Minibinder variants against a DUF1415 domain-containing protein

A tyrosine on a β-strand, surrounded by helices bearing several arginines, marked the binding site on this DUF1415 domain-containing protein from a Deltaproteobacteria bacterium. The binder was a 70-residue miniprotein of four helices, the first of which made much of the contact. All structures and outcomes described here came from a structural model and remain untested predictions.

Target sequence: MVTTAELEALARNDRYLHEFVEAFRLCPYAKSCRESGKLHRRVLRSRDEALPAIREIEALPEQDVEVALLILPSEPASGEPSARDFAAFCAGLRERMFAAHGGDAPFYCVAFHPDLPRDLLDANRAVHFIRRSPDPSLQLVRASVLRAVRGESGGGSRYVDTSKLSLEEAMALASPLSLAERIAQTNFATLQREGAGRLEALLSSFRRR

Starting binder: MELTGFQKVDRLAQAAYDIYGEALSEGKSPADTARDFRRYVEERDLGAEYFAGMSDEQVVEWMRIRYAAQ

This is the structural model for those sequences.
């Protein structure tokens, strides 16, 4: 049964995704992913629910779920984790996923938090600003999806067996990150044009009271 | 079984995101940032030799690019 608190957290996330991320085109794939039904969202009651949720999502077909958001608005005893505590939690969770998969990285995991650094001094700092979701959230993106978007996918059985590449060979074959840097610079320019004050007011309007 | 090169690249990119992001937030020097990353790489056998020929500034730039790309 979906609780009122869960519905409210999803509604805050809806506003953030629609009125900020998509409205300013800060993630080129966000709208299409959501509209095609490949964005999965869960509201967690505690950090302990995260790993079981990740395991369930991993078991879903890749064509059905490409991006997942695990939203953790508060815990019964401790409330909302701080940005620092949440970042540490997410780093530890990633290490546990590596351990469970023989060191492999089936998802790219990115932490979002309302209290991430607010300054817009350059494009690198804008990365944190953009990820100021209304509630602490963990974004999971399947590694295969990211490689396809970056053009880094290889046909292991047809042309190159990527399962046998050394680190040095993989680095040599990895595409330049020029698209991602162009997106980051474009996002930074957008944030500068709209103005930090206006965007801060908008982001604050999504947060729960 | 041993990780493939691309699996190592994926892990390194995620570590770069966390470590560089923290360094930005805390105002860490390039030397401290590179040291933290090299330690992570060595402790997990993710290709320390690849980074050994880089200066601290080159390592941090490698990380920054991956951070911006996430």
């Amino acid at each position: 049964m979906v609780t009122t608190a869960e519905l409210e957290a999803l509604a805050r996330n809806d506003r953030y995704l629609h009125e900020f991320v998509e409205a300013f085109r800060l993630c080129p794939y966000a709208k299409s992913c959501r509209e095609s039904g490949k964005l999965h969202r869960r509201v967690l009651r505690s950090r302990d629910e995260a790993l079981p949720a990740i395991r369930e999502i991993e078991a879903l077909p890749e064509q059905d779920v490409e991006v997942a958001l695990l939203i953790l608005p508060s815990e019964p005893a401790s409330g909302e984790p701080s940005a620092r505590d949440f970042a540490a939690f997410c780093a530890g969770l990633r290490e546990r996923m590596f351990a469970a998969h023989g060191g492999d990285a089936p998802f790219y995991c990115v932490a979002f938090h309302p209290d991430l650094p607010r300054d817009l001094l350059d494009a690198n700092r804008a990365v944190h600003f953009i990820r100021r979701s209304p509630d602490p959230s963990l974004q999971l993106v399947r590694a295969s999806v990211l490689r396809a978007v970056r053009g880094e996918s290889g046909g292991g059985s047809r042309y190159v067996d990527t399962s046998k590449l050394s680190l040095e060979e993989a680095m040599a074959l990895a595409s330049p990150l020029s698209l991602a840097e162009r997106i980051a610079q474009t996002n930074f320019a957008t944030l500068q044009r709209e103005g930090a004050g206006r965007l801060e007011a908008l982001l604050s309007s999504f947060r729960r009271r | 079984m041993e990780l493939t090169g691309f699996q190592k690249v994926d892990r390194l990119a995620q570590a770069a995101y966390d470590i560089y992001g923290e360094a930005l937030s805390e105002g860490k020097s390039p030397a401290d940032t590179a040291r933290d990353f090299r330690r992570y790489v060595e402790e997990r056998d993710l290709g320390a030799e690849y980074f050994a020929g880089m200066s601290d500034e080159q390592v941090v730039e490698w990380m920054r690019i991956r951070y911006a790309a996430q």

Residues numbered up to 70 belong to the binder, and every target residue named here has a higher number. Each variant was made from the best design so far and compared with it.

1. Y20M/L24E/R44K changed two residues on helix 1 and one on helix 2. Y20 lay against the target's N124, L24 against N124 and R125, and R44 formed a salt bridge with E95. The variant scored far below the starting design, and the model could not place it on the target with confidence. Losing an aromatic ring, charging a packing position or shortening the reach to E95 could each have contributed.

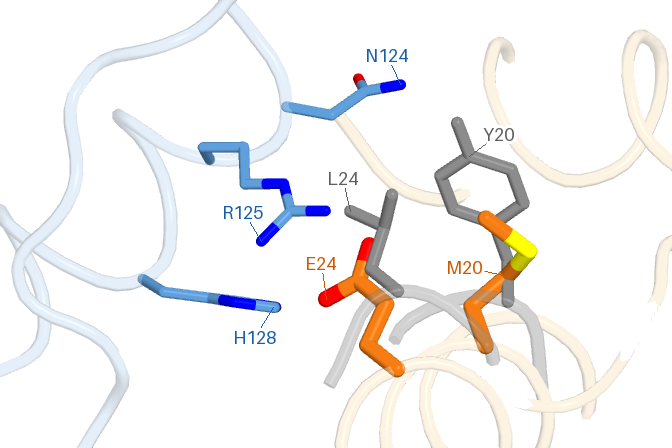
L24E and Y20M with target N124, R125 and H128; in the close-ups, old side chains are gray, new ones orange and target residues blue. The close-ups each come from a single predicted structure, whose polar contacts are dashed; the text counts only contacts that most of the models share.

2. Q14K/A15L/L24W fell entirely on helix 1. Q14 rested on the target's R94 and Y108 and hydrogen-bonded to the backbone of C109, A15 had no lasting contact, and L24 touched N124 and R125. The result was a large predicted loss, with no reliable binding position. A lysine beside R94 may have been repelled, though the two bulkier side chains could also have interfered.

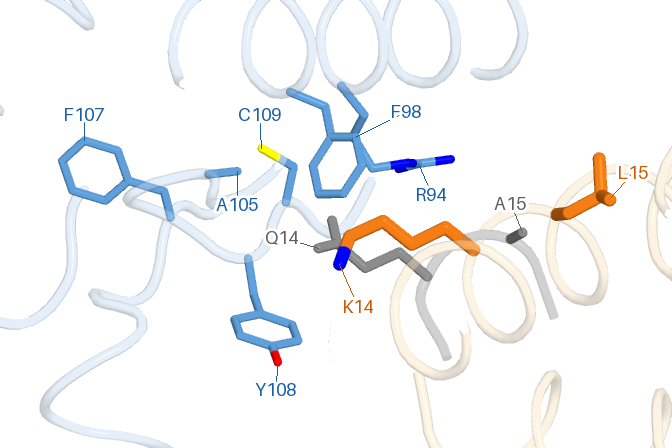
Q14K and A15L with target R94, F98, Y108 and C109.

3. Y17F/R44M/R64Q altered helices 1, 2 and 4. Y17 packed against the target's V110 and R131 and hydrogen-bonded to R131. R44 paired with E95, while R64 paired with E181 and both touched and hydrogen-bonded to N124. This variant was far inferior by the score, and its placement was uncertain. It removed a hydroxyl and two charges that all had partners, so no single cause could be assigned.

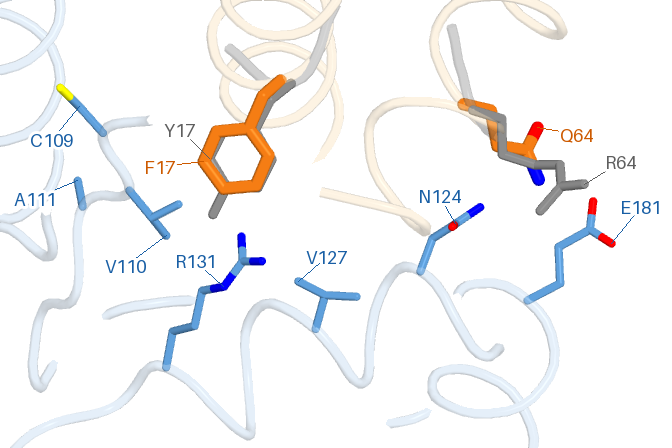
Y17F and R64Q with target V110, N124, R131 and E181.

4. F6N/R11N/G21S put small polar side chains along helix 1. F6 nestled against the target's T162, L165 and A170. R11 formed a salt bridge with E95, lay on F98 and hydrogen-bonded to the G103 backbone, while G21 only grazed H128. The combination was predicted to be very harmful and gave no trustworthy complex. Asparagine was probably too short to do the work of R11, but that change was not isolated.

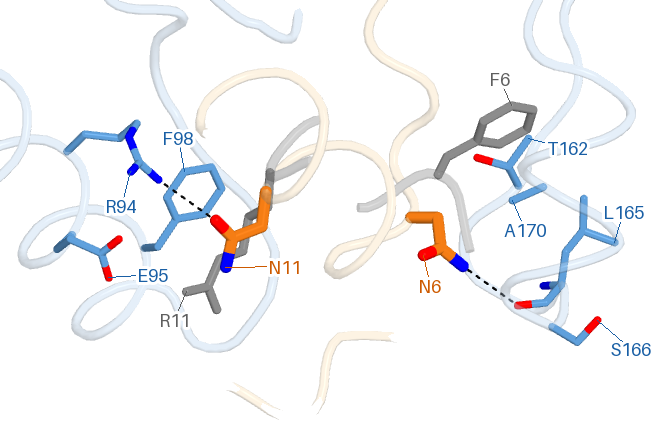
F6N and R11N with target E95, F98, T162, L165 and A170.

5. L3M/Q7N/L24I made conservative changes in the N-terminal loop and helix 1. L3 touched the target's G103, Q7 leaned on and hydrogen-bonded to D104, and L24 covered N124 and R125. The variant scored below the starting design. M3 still met G103, N7 kept D104 and added a hydrogen bond to R147, and I24 shifted to R125 and H128. Elsewhere, L12 left L167 and R66 left L177, so lost packing may have outweighed the new bond.

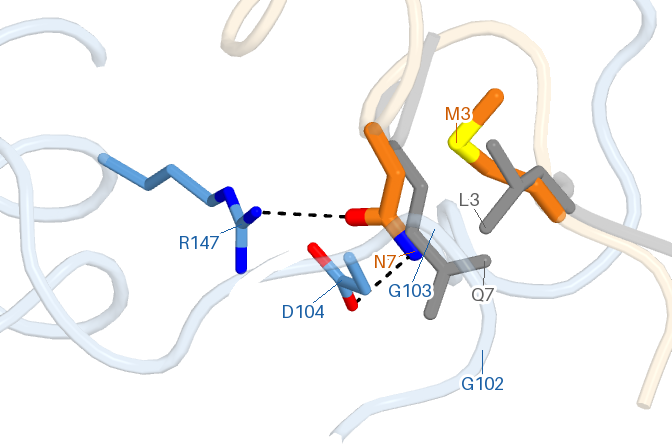
L3M and Q7N with target G103, D104 and R147.

6. Q14Y replaced only the helix 1 glutamine that sat against the target's R94 and Y108 and bonded to the C109 backbone. It was a large predicted loss, and no dependable docked structure emerged. A rigid ring probably could not fit where the slim amide reached the strand. Lysine, tried in variant 2, would likewise have lacked the amide's paired donor and acceptor.

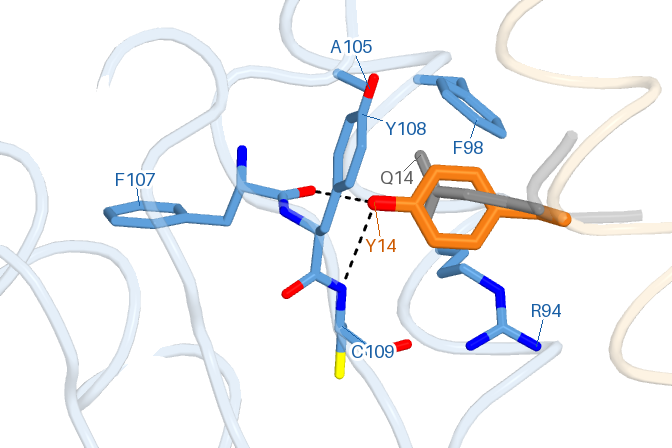
Q14Y with target R94, F98, Y108 and C109.

7. L3Q/L46F/I65A changed two loop residues and one on helix 4. L3 contacted the target's G103, L46 brushed L167, and I65 packed against L177. The variant scored far below the starting design, with its position on the target unresolved. Both L3Q and I65A took away nonpolar contact surface, a plausible cost, although the larger ring at 46 could also have disturbed the binder.

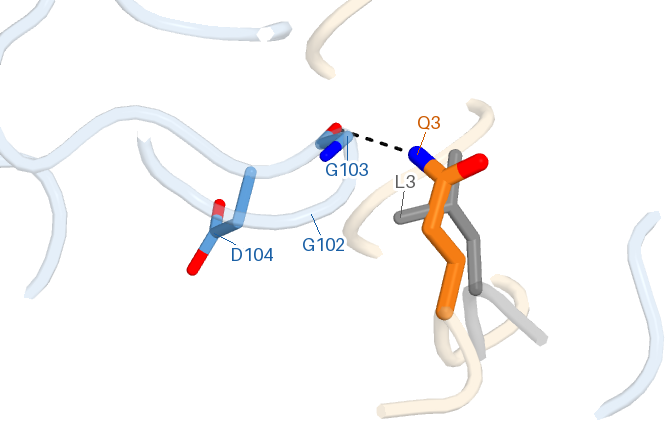
L3Q with target G102, G103 and D104.

8. R11Q/D18K/R66Q changed three charges. On helix 1, R11 engaged the target's E95, F98 and G103, and D18 formed a salt bridge with R94. On helix 4, R66 lay against L177. The set was predicted to be very harmful, and the model settled on no clear arrangement. Neutralizing R11 while placing a positive charge opposite R94 probably spoiled the charge pairing along this helix.

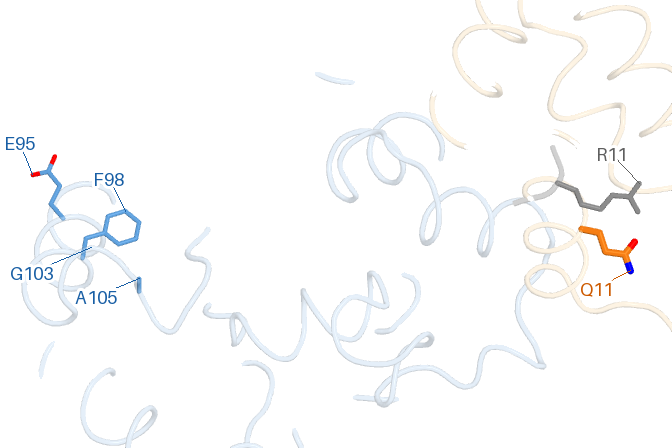
R11Q with target E95, F98, G103 and A105.

9. S25L enlarged a serine near the end of helix 1 that had only skimmed the target's P117 and H128. The substitution was a large predicted gain and became the best design so far. L25 packed against both rings, apparently filling space that serine had left open. Further along the helix, Q14 gained packing with C109 and Y17 with Y108. R11 lost its salt bridge with E95, which suggested that this pair was dispensable.

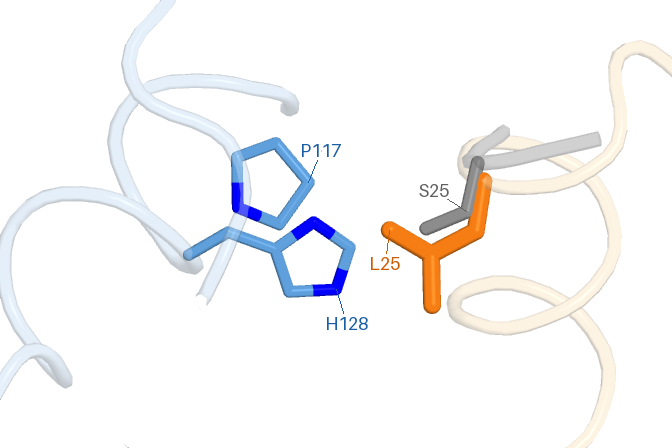
S25L with target P117 and H128.

10. F6E put an acid near the start of helix 1, where in the S25L design phenylalanine touched the target's E152, T162, L165 and A170. The variant was superior by the score and was carried forward. E6 lay against R147 and T162, forming a salt bridge with the former and a hydrogen bond with the latter. Binder D10 was also no longer close to the like-charged E152, though R64 lost its hydrogen bond to N124. The new polar pairing seemed to repay the lost aromatic packing.

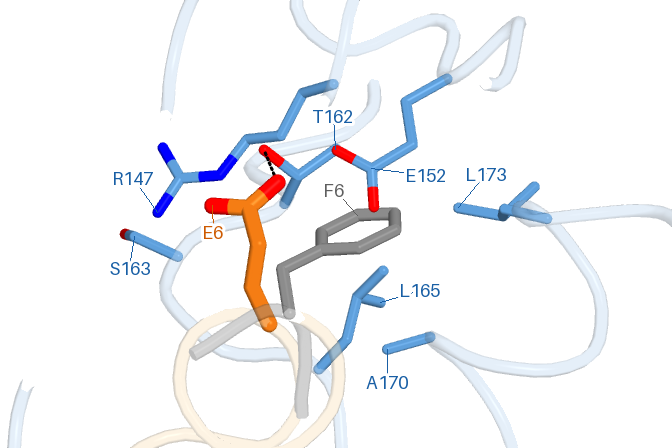
F6E with target R147, E152, T162, L165 and A170.

11. L3K was made on the F6E/S25L design, whose L3 rested on the target's G103 and D104. It scored far below that design. K3 hardly reached G103 and formed no salt bridge with D104. Q7 also lost its hydrogen bond to D104, and R11 left A105. L24 gained H128 and R64 regained its bond to N124, but these evidently did not compensate. Leucine may have helped seat the binder against this target loop.

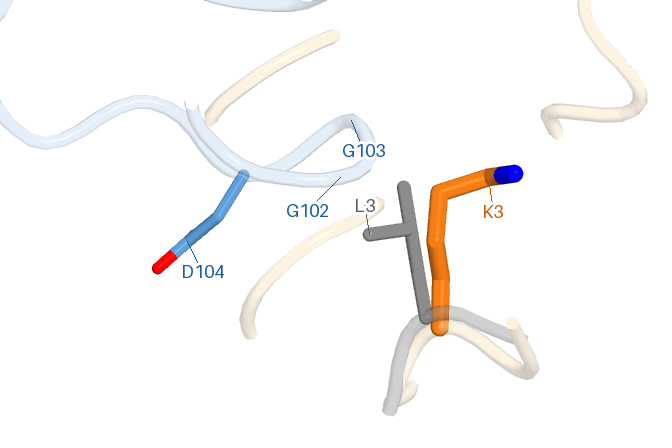
L3K with target G102, G103 and D104.

12. R11E reversed the charge of the helix 1 arginine, which now lay on the target's F98 and A105 and bonded to the G103 backbone. The reversal was predicted to be very harmful. E11 kept F98 and found a salt bridge with R94, and Q14, R64 and Q70 gained hydrogen bonds. However, the links to G103 and A105 disappeared, L3 left D104, and L12 left L167. Arginine's long reach and ability to donate to the backbone probably mattered, and the asparagine and glutamine tried earlier also lacked that reach.

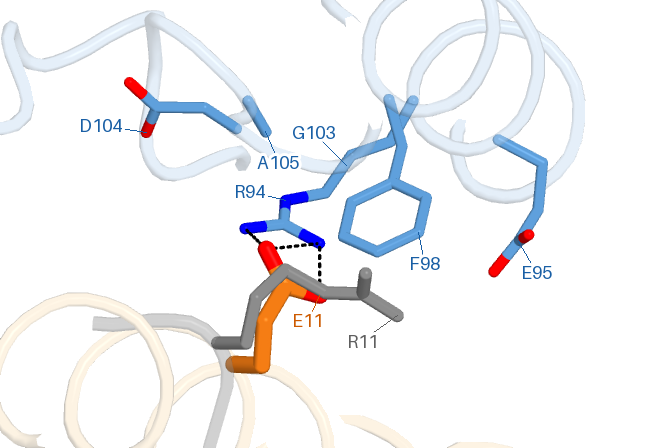
R11E with target R94, F98, G103 and A105.

13. L12Y enlarged a helix 1 leucine that packed against the target's L167. The variant was far inferior by the score. Y12 touched both L167 and M171, and binder D10 and A13 gained contact with Y108. Meanwhile Q14 lost both its packing and its backbone hydrogen bond with C109, and R11 left A105. The larger ring may have shifted the helix, trading well-placed contacts for less useful ones.

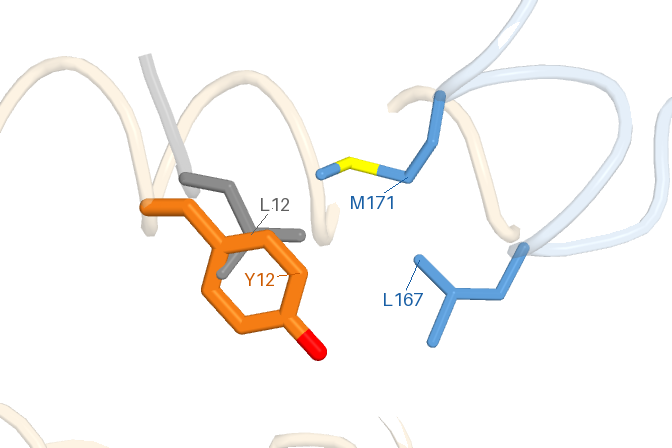
L12Y with target L167 and M171.

14. D10W/Y17L/Y67R changed helices 1 and 4. D10 formed salt bridges with the target's R147 and R150, though it lay near the like-charged D104. Y17 packed against Y108, V110 and R131 and hydrogen-bonded to R131, while Y67 touched N124 and V127 and bonded to H128 and the N124 backbone. A large predicted loss followed. W10 packed against Y108, A143 and L146 in place of the salt bridges, and L17 kept only Y108. R67 retained the hydrogen bonds but packed only against H128. R11 regained E95 while losing G103 and A105, leaving several possible causes.

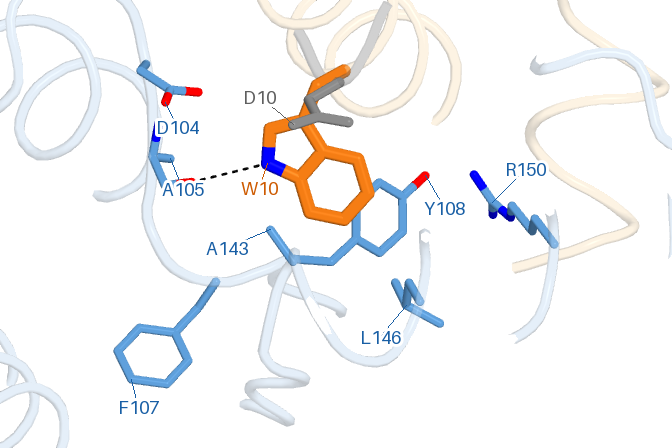
D10W with target Y108, A143, L146 and R150.

15. Y20F/L25I/R64N changed the region facing the target's N124 and H128. On helix 1, Y20 touched N124, and L25 covered P117 and H128. On helix 4, R64 lay against N124 and paired with E181. The variant scored above the F6E/S25L design and replaced it as the best design so far. F20 and I25 kept the same partners, N64 hydrogen-bonded to N124 without reaching E181, and L24 gained H128. Y17 lost its packing with R131, and Y67 its bond to the N124 backbone. A closer local fit was plausible, but the contacts did not single out one substitution.

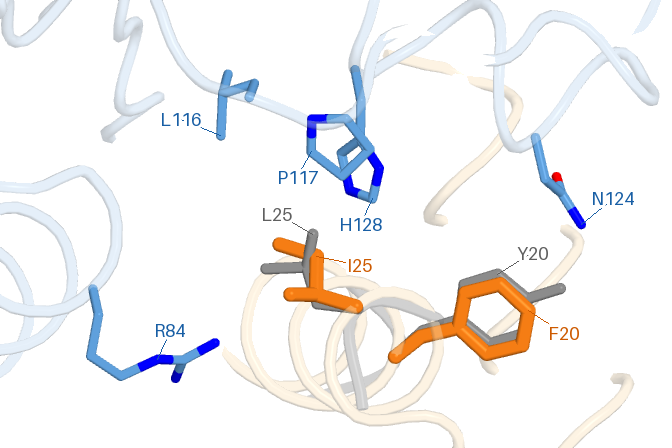
L25I and Y20F with target P117, N124 and H128.

16. F20M exchanged the helix 1 ring that lay against the target's N124 for a flexible chain. It was predicted to be very harmful. M20 held no steady contact with the target, although Y17 recovered its packing with R131. Since tyrosine and phenylalanine both reached N124, and methionine also appeared in the poorly scoring variant 1, this position seemed to need a flat aromatic surface.

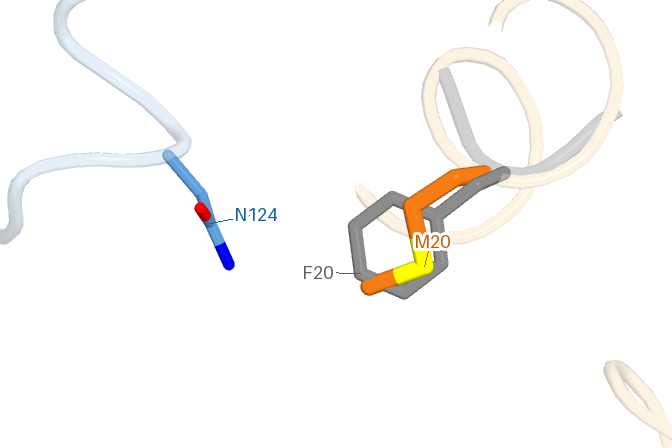
F20M with target N124.

The best design overall was variant 15, which differed from the start by F6E/Y20F/S25I/R64N. It scored far above the starting design, and its interface was modelled with confidence.

Final binder: MELTGEQKVDRLAQAAYDIFGEALIEGKSPADTARDFRRYVEERDLGAEYFAGMSDEQVVEWMNIRYAAQ

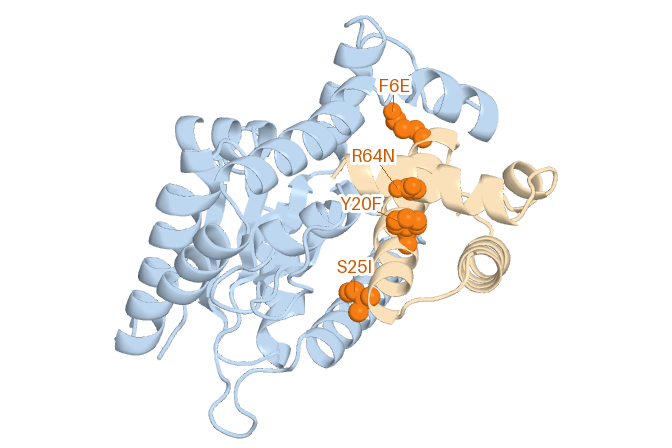
The final complex, with the target pale blue, the binder pale orange and the side chains that differ from the start shown as orange spheres.

The predictions favored a binder whose first helix carried most of the interface. Single substitutions supported a branched nonpolar residue at 25 against the target's P117 and H128, an aromatic ring at 20 against N124, and glutamate at 6 facing R147 and T162. They also favored keeping L3 and R11 on the G103–A105 loop, L12 against L167, and Q14 beside Y108, where it bonded to the C109 backbone.

Support was less direct for positions changed only in combination. The best design kept D10 opposite the target's R147 and R150, D18 opposite R94 and R44 opposite E95. It also had Y17 reaching R131, I65 against L177, and N64 and Y67 around N124 and H128.

The predictions argued against tyrosine at 12 or 14, lysine at 3, an acid at 11 and methionine at 20. Extra bulk was predicted to help where a small side chain fell short of the target, but a new salt bridge or more packing did not make up for losing the hydrogen bonds to the target's backbone at G103 or C109.